The target is dihydroneopterin aldolase from Campylobacterota.

Target sequence: MRCTLRLQELTFYAIIGILPHEREVPQKVVIDIEIEYEYNQNSFIDYANVAKIVQDHIKMQKFELVEEALTSTATLLHKKFPQILSLSLTFVKPQILPNVRPSITCNLNFS

Starting nanobody, numbered sequentially along the chain: QVQLQESGGGLVQPGGSLRLSCAASGTNLSEFANGWYRQAPGKERELVASIRLKDKTDYAESVEGRFTISRDNVKNTLYLQMNSLKPEDTAMYYCRDYFSDSWGQGTQVTVSS

Structure prediction before any mutation:
Amino acid sequence: MRCTLRLQELTFYAIIGILPHEREVPQKVVIDIEIEYEYNQNSFIDYANVAKIVQDHIKMQKFELVEEALTSTATLLHKKFPQILSLSLTFVKPQILPNVRPSITCNLNFS
Amino acid sequence: QVQLQESGGGLVQPGGSLRLSCAASGTNLSEFANGWYRQAPGKERELVASIRLKDKTDYAESVEGRFTISRDNVKNTLYLQMNSLKPEDTAMYYCRDYFSDSWGQGTQVTVSS
């Protein structure tokens, strides 16, 4: 059975970006996660564990490019949960610009 | 089964050097991030050094310029070179592999005058 797990507005502070102040000061980030997976009794995906993995990974790695953060996170999630068929990850920097909320979405398919 | 085994600790005089090693099995240290932590008696465990993707490194302010983290992909081993050791560096030192969320059992470093 194909199921979709959604985590919306996962919010935390992290070092992300290439600008000098971005390398020194954590900024607010908002992550949307959508996981399509094959469900059976022995392969469920714990959403609390997904949230922890994503948050800890991005905080630890201090990525420069958002695209690198999303690609690395997707690889990590698939290694941890091989039943994942596809991922959609959206990364928002809500406070980086005064009048726009830039975001990048990456979609990955593993099937 | 993931196993991390620290070695290289010991007793050393102030100003001395030690090289800590963390040998890994069941995980590939080079694929992700690794760190060295320490815990002194009565204190919380603190991050000392980390090595991340593209071999980017970070250090605690108290050890920057004195300690160097590295890893050897062939030996699957994480290192901490500790120079100019101070009594404040006395602690149990632990390695961590972030991919497997695994810790070693620790190696004691004692710096005494």

All structures and binding outcomes described here are computed predictions rather than measurements.

## Candidate 1

What do Phe99Leu and Ser100Arg do in the binder's CDR3? In the parent (the best design so far), Phe99 rests against target Leu76 and Lys79 and hydrogen-bonds to Lys80 through its backbone, while Ser100 grazes Lys80.

Prediction: The candidate ranks lower and has no reliable docked position. Arginine may be repelled by the target's lysines, though the two replacements cannot be separated here.

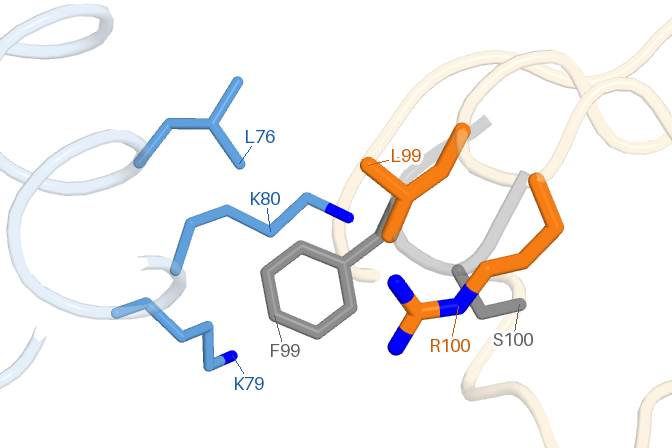
Phe99Leu and Ser100Arg near target Leu76, Lys79 and Lys80, with old side chains gray, new ones orange and target residues blue. In every panel, a dashed line is a polar contact in that particular model; the discussion ignores those that don't recur across predictions.

## Candidate 2

What if Phe99Leu is paired with Phe32Asn in CDR1? The parent's Phe32 lies against target His57 and Leu76, the latter shared with Phe99.

Prediction: The rank is about the same, and the parent stays. Asn32 hydrogen-bonds to target Gln61, perhaps offsetting lost packing, while Leu99 keeps Lys79 and Lys80. Since leucine is tolerated here, Arg100 looks the likelier problem in candidate 1.

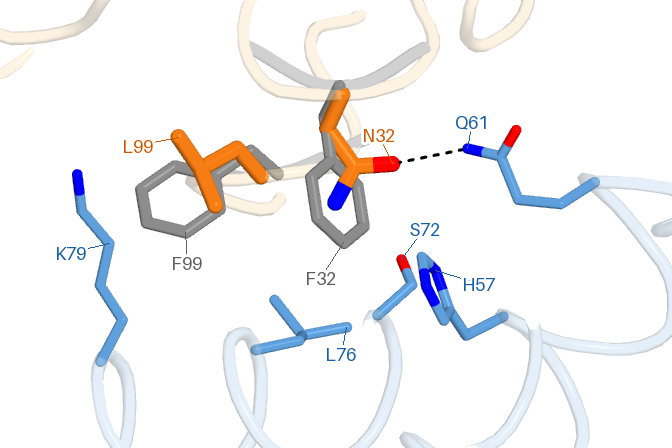
Phe32Asn and Phe99Leu with target His57, Gln61, Leu76 and Lys79.

## Candidate 3

How do Glu31Asp in CDR1 and Leu53Ile in CDR2 compare with the parent? Glu31 forms a salt bridge with target Lys79, and Leu53 meets target Gln61 through packing and a backbone hydrogen bond.

Prediction: The pair is predicted to be neutral and is not kept. Both replacements preserve the chemistry and the contacts, with Ile53 also reaching target Phe63.

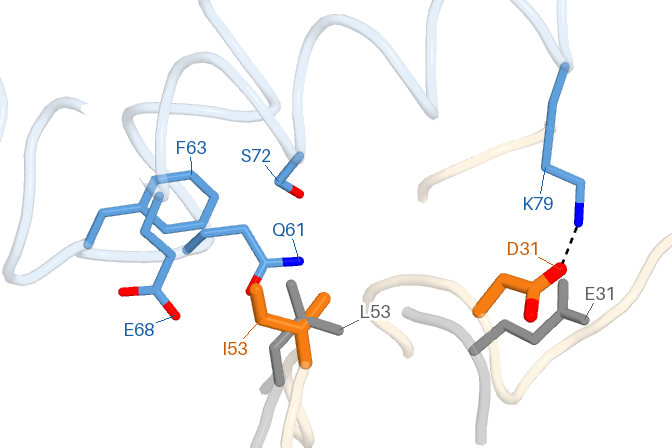
Glu31Asp and Leu53Ile with target Gln61, Phe63 and Lys79.

## Candidate 4

What follows from Asp58Leu in CDR2 with Tyr98Trp in CDR3? Binder Asp58 packs against target Lys62 and pairs with its charge, while Tyr98 sits on target Met60.

Prediction: The modelled interface deteriorates, leaving the binder's placement uncertain. Either the missing negative charge or the larger ring could be responsible.

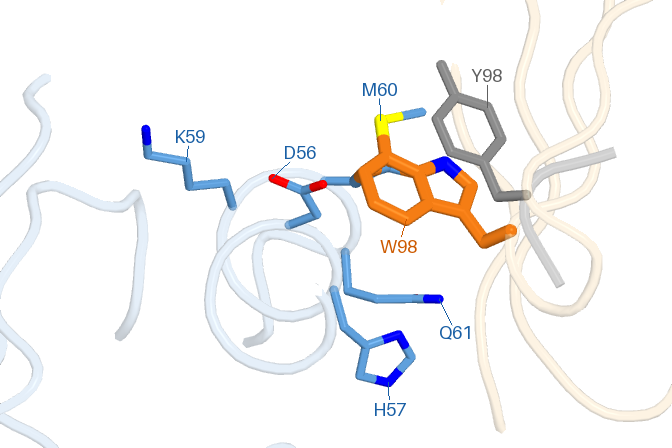
Tyr98Trp near target His57, Met60 and Gln61.

## Candidate 5

How does Ala33Arg fare in CDR1? The binder's alanine contacts target Met60.

Prediction: By the model, this candidate is less likely to bind, and no dependable arrangement emerges. A long, charged side chain probably cannot fit where a methyl group meets the methionine.

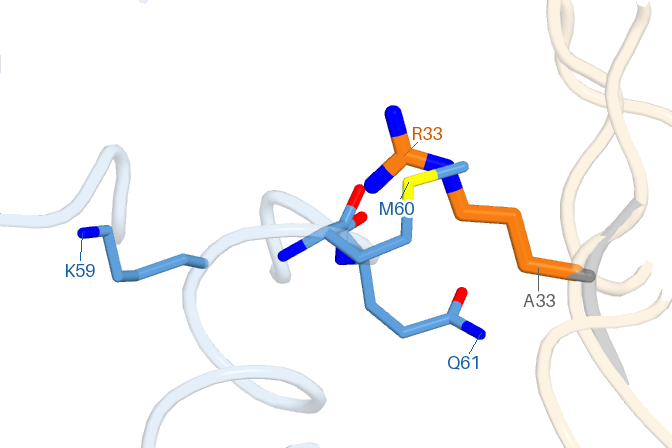
Ala33Arg laid onto the parent's pose, near target Lys59, Met60 and Gln61.

## Candidate 6

What is the effect of Leu53Tyr with Ser100Asp? Binder Leu53 engages target Gln61, and Ser100 only brushes target Lys80.

Prediction: This candidate ranks higher and becomes the parent. Tyr53 keeps Gln61, packs against target Phe63 and hydrogen-bonds to the backbone of target Glu64, with which binder Lys54 gains a salt bridge. Asp100 remains peripheral, so the tyrosine's reach and polar tip are the likelier explanation, though it is not tested alone.

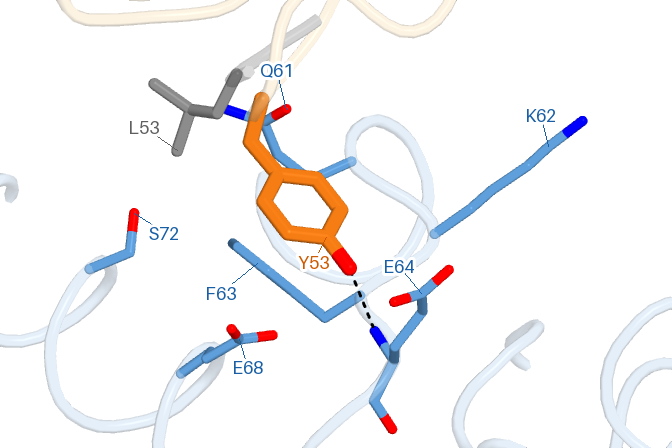
Leu53Tyr among target Gln61, Phe63, Glu64 and Glu68.

## Candidate 7

What does Lys54Tyr do in CDR2? The parent's lysine forms salt bridges with target Glu64 and Glu68.

Prediction: The replacement is predicted to destabilize the complex. Tyr54 hardly reaches Glu68, and a new salt bridge between binder Asp100 and target Lys80 does not compensate. This acidic patch appears to favor a positive partner.

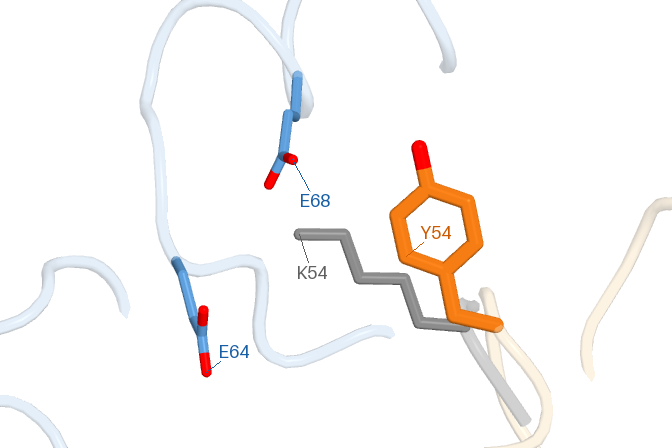
Lys54Tyr beside target Glu64 and Glu68.

## Candidate 8

And Lys54Arg, at the same position facing target Glu64 and Glu68?

Prediction: The rank is essentially unchanged, so lysine stays. Arg54 pairs with Glu68 alone, suggesting that the positive charge matters more than a second salt bridge.

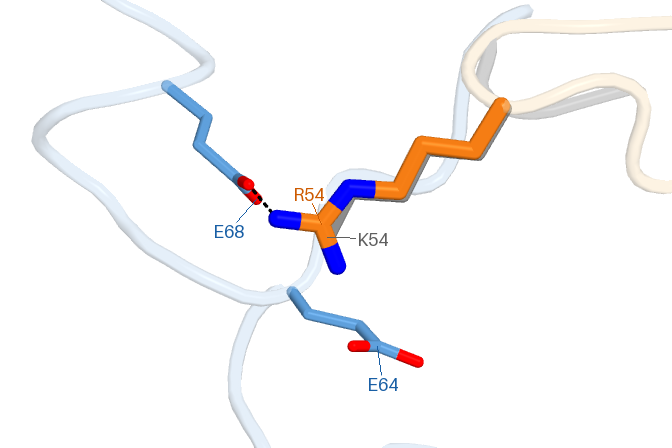
Lys54Arg beside target Glu64 and Glu68.

## Candidate 9

What comes of combining Glu31Asp, Phe32Tyr and Tyr53Ile? On the target, Glu31 pairs with Lys79, Phe32 touches His57, Leu76 and Lys79, and Tyr53 spans Gln61, Phe63 and Glu64.

Prediction: Together they are predicted to be deleterious. Asp31 has no lasting contact, Tyr32 keeps only Leu76, and Ile53 lacks the hydrogen bond to Glu64. Binder Lys54 also loses Glu64, although Asp100 gains a salt bridge to target Lys80. The cost may be shared among the replacements.

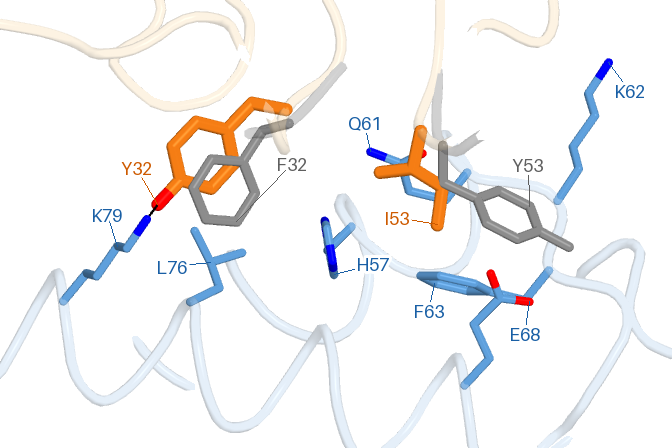
Phe32Tyr and Tyr53Ile with target His57, Gln61, Phe63, Leu76 and Lys79.

## Candidate 10

How does CDR2 respond to Ser50Leu, Arg52Leu and Tyr53His? Ser50 skims target Met60. Arg52 lies against target Gln61 and Lys62 and hydrogen-bonds to the Gln61 backbone, despite the like charge of target Arg23 nearby. Tyr53 contacts target Gln61, Phe63 and Glu64.

Prediction: The candidate ranks below the parent, with no convincing docking. Lost hydrogen bonds may outweigh any relief of charge repulsion, but no single replacement can be blamed.

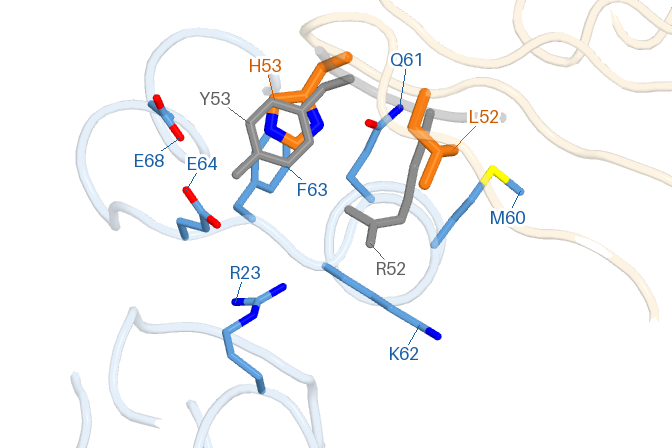
Arg52Leu and Tyr53His near target Arg23, Gln61, Phe63 and Glu64.

## Candidate 11

What happens with Asp58Tyr alone? The binder's aspartate forms a salt bridge with target Lys62.

Prediction: The candidate is far less likely to bind, by the model, and finds no settled position. Losing the charge pair, adding bulk, or both could explain this, in keeping with candidate 4.

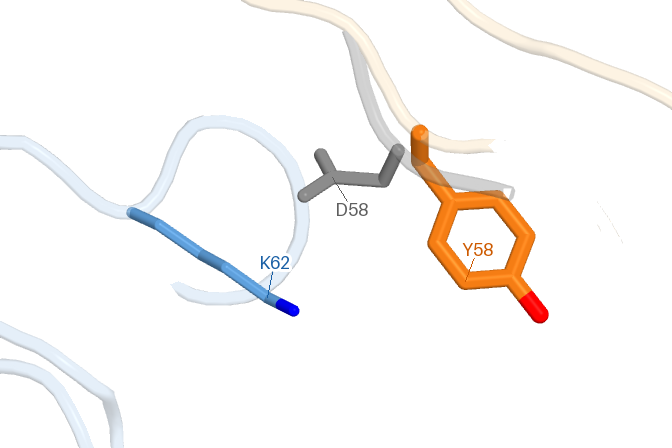
Asp58Tyr beside target Lys62.

## Candidate 12

What about Ala33Ser with Tyr98Asn? Both of the parent's residues rest on target Met60.

Prediction: The modelled interface deteriorates sharply, and the binder cannot be placed reliably. Two small polar groups are probably poor company for the hydrophobic methionine.

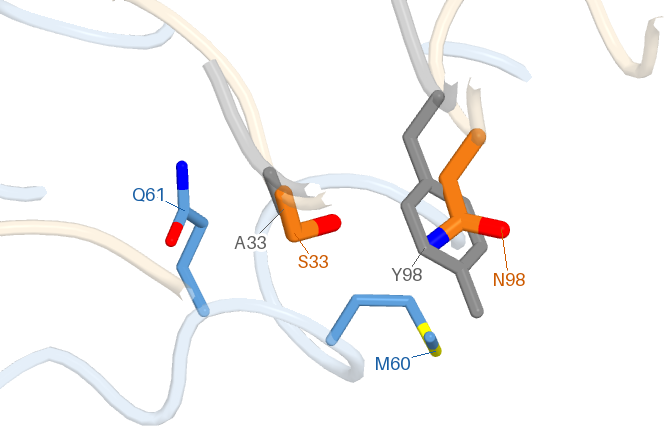
Ala33Ser and Tyr98Asn near target Met60 and Gln61.

## Candidate 13

Where do Asp58Gly and Tyr98Phe leave the design? Binder Asp58 pairs with target Lys62, and Tyr98 covers target Met60.

Prediction: It ranks lower. Phe98 still covers Met60, whereas Gly58 makes no persistent contact. Glycine adds no bulk, so the missing charge is a plausible cause, although the lost tyrosine hydroxyl could contribute.

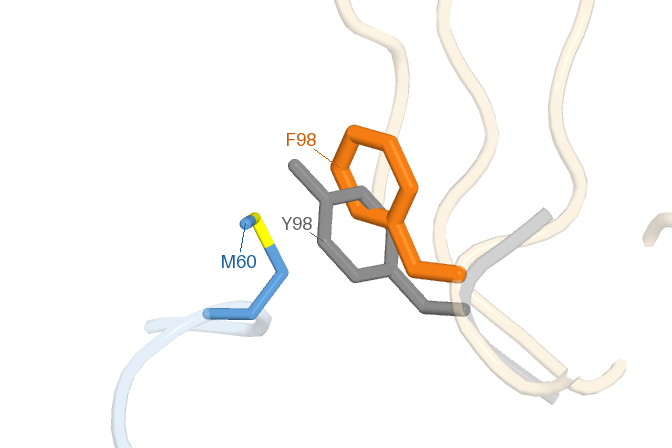
Tyr98Phe against target Met60.

## Candidate 14

What does Tyr98Asn do by itself, replacing the binder ring that lies on target Met60?

Prediction: It is predicted to be deleterious. Asn98 still touches Met60, but binder Phe32, Lys56 and Phe99 lose contacts with target His57, Glu64 and Lys80, respectively. Tyrosine may therefore help seat the whole binder. The steeper drop in candidate 12 suggests that Ser33 adds its own cost.

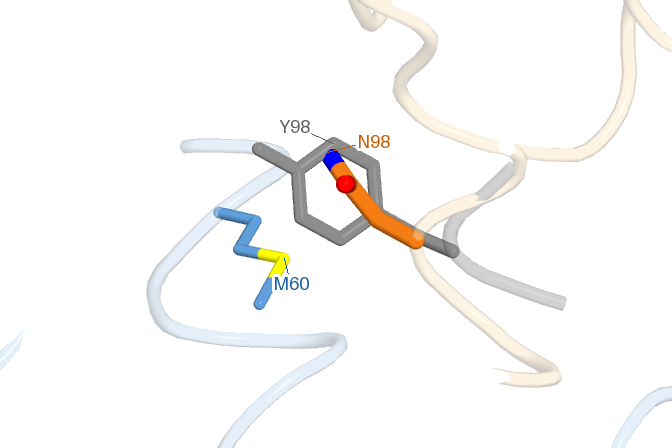
Tyr98Asn against target Met60.

## Candidate 15

How does Ala33Gly compare? It removes the binder methyl group that touches target Met60.

Prediction: The modelled interface improves, making this the new parent. Gly33 only grazes target Gln61, but neighboring Phe32 gains a backbone hydrogen bond to Gln61 and packing against target Thr75. Binder Tyr53 adds a hydrogen bond to target Glu68, while Lys54 loses Glu64. Glycine probably lets CDR1 settle closer, consistent with the poorer results for arginine and serine.

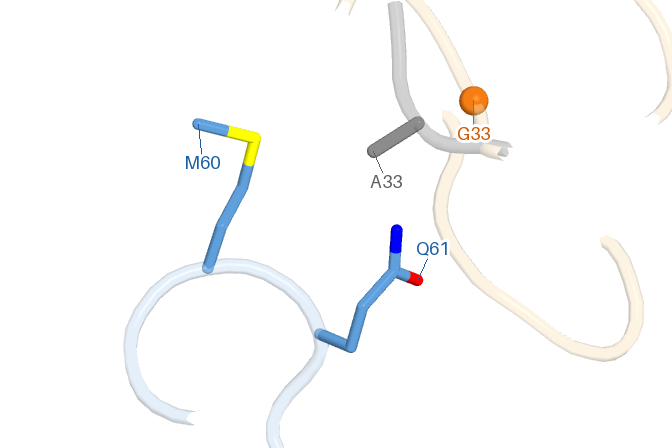
Ala33Gly near target Met60 and Gln61.

## Candidate 16

What do Phe32Tyr and Tyr53Ile do in this parent? Phe32 contacts target His57, Gln61, Thr75, Leu76 and Lys79. Tyr53 lies against target Gln61 and Phe63 and hydrogen-bonds to Gln61, Glu64 and Glu68.

Prediction: The pair is predicted to destabilize the complex. Tyr32 loses Thr75, and Ile53, having no polar tip, loses the hydrogen bonds to both glutamates. Either loss could matter.

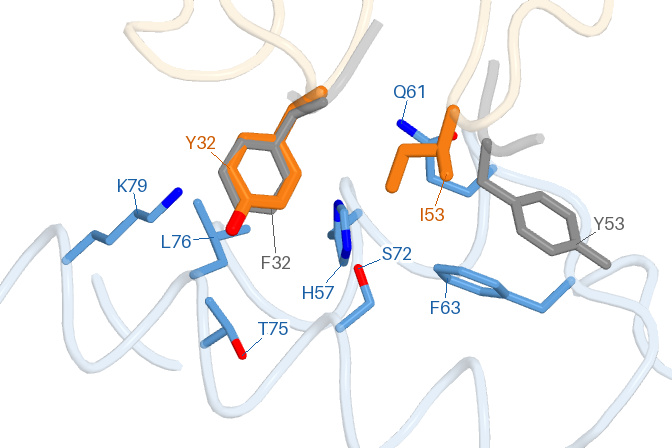
Phe32Tyr and Tyr53Ile with target His57, Gln61, Phe63, Thr75 and Leu76.

## Candidate 17

What is the result of Tyr53Asp? The binder's tyrosine links target Gln61, Phe63, Glu64 and Glu68.

Prediction: The candidate ranks far lower. Asp53 retains only the backbone hydrogen bond to Gln61. It gives up the ring's packing and brings a negative charge toward two glutamates, which probably repel it.

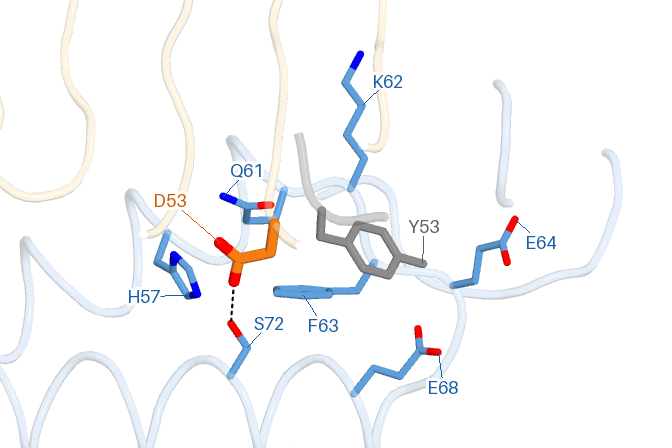
Tyr53Asp among target Gln61, Phe63, Glu64 and Glu68.

## Candidate 18

How do Asn28Thr, Glu31Asp and Asp100Ser fare together? In CDR1, Asn28 has no regular target contact and Glu31 pairs with target Lys79. In CDR3, Asp100 just reaches target Lys80.

Prediction: The combination is predicted to be beneficial and becomes the parent. Asp31 trades the salt bridge for a backbone hydrogen bond to target Gln61, and binder Arg52 regains packing on target Met60. Thr28 stays clear of the target and Ser100 remains marginal. CDR1 may sit better, but the contacts do not establish which replacement helps.

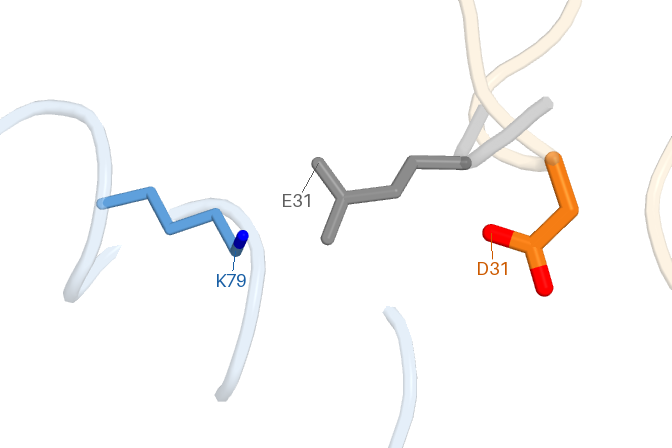
Glu31Asp near target Lys79.

## Candidate 19

What follows from Asp31Tyr with Asp58Trp? Binder Asp31 hydrogen-bonds through its backbone to target Gln61, and Asp58 pairs with target Lys62.

Prediction: By the model, binding becomes much less likely. Tyr31 merely brushes target Lys79, Trp58 hardly meets Lys62, and binder Arg52 loses target Met60. The large rings apparently fail to replace the polar contacts, echoing the other results at position 58.

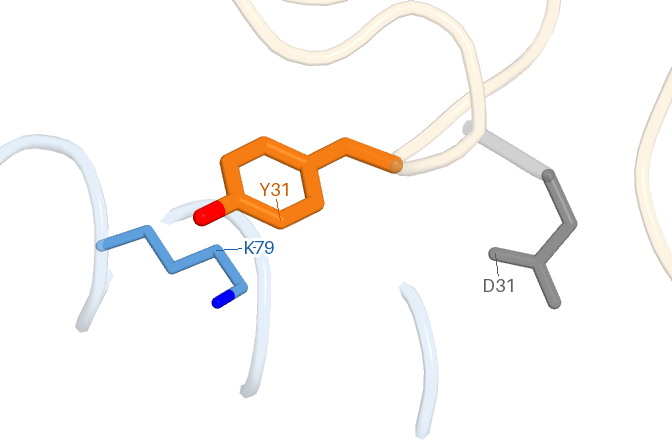
Asp31Tyr near target Lys79, with the parent laid onto the candidate's pose.

## The resulting design

Candidate 18 is the best overall, ranking far above the start with a confidently modelled interface. It carries Asn28Thr, Glu31Asp, Ala33Gly and Leu53Tyr, with position 100 back to serine.

Final sequence: QVQLQESGGGLVQPGGSLRLSCAASGTTLSDFGNGWYRQAPGKERELVASIRYKDKTDYAESVEGRFTISRDNVKNTLYLQMNSLKPEDTAMYYCRDYFSDSWGQGTQVTVSS

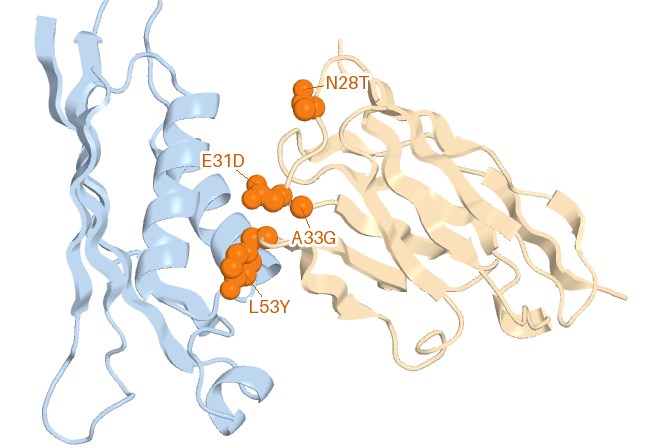
The final complex, with the target pale blue, the binder pale orange and side chains that differ from the start as orange spheres.

## What does this target want?

The predictions favor a binder gathered around target Gln61, which hydrogen-bonds with binder residues 31, 32, 52 and 53, largely through backbone atoms. Glycine is preferred at binder position 33, probably because it leaves room for this approach. At 53, tyrosine offers a ring for target Phe63 and a hydroxyl suited to the polar surroundings of Glu64 and Glu68.

Binder Tyr98 covers target Met60, while Phe32 and Phe99 lie against target Leu76 and Lys79. The two phenylalanines seem less essential, since replacing both is neutral in the starting design. Charges are best matched, with a positive residue at binder position 54 for target Glu68, Lys56 for target Glu64, and Asp58 for target Lys62.

The predictions disfavor larger side chains at binder position 33, an acid at 53, loss of charge at 54 or 58, and asparagine at 98. Arginine at 100 and tyrosine at 31 or 32 are also suspect, though they appear only alongside other replacements.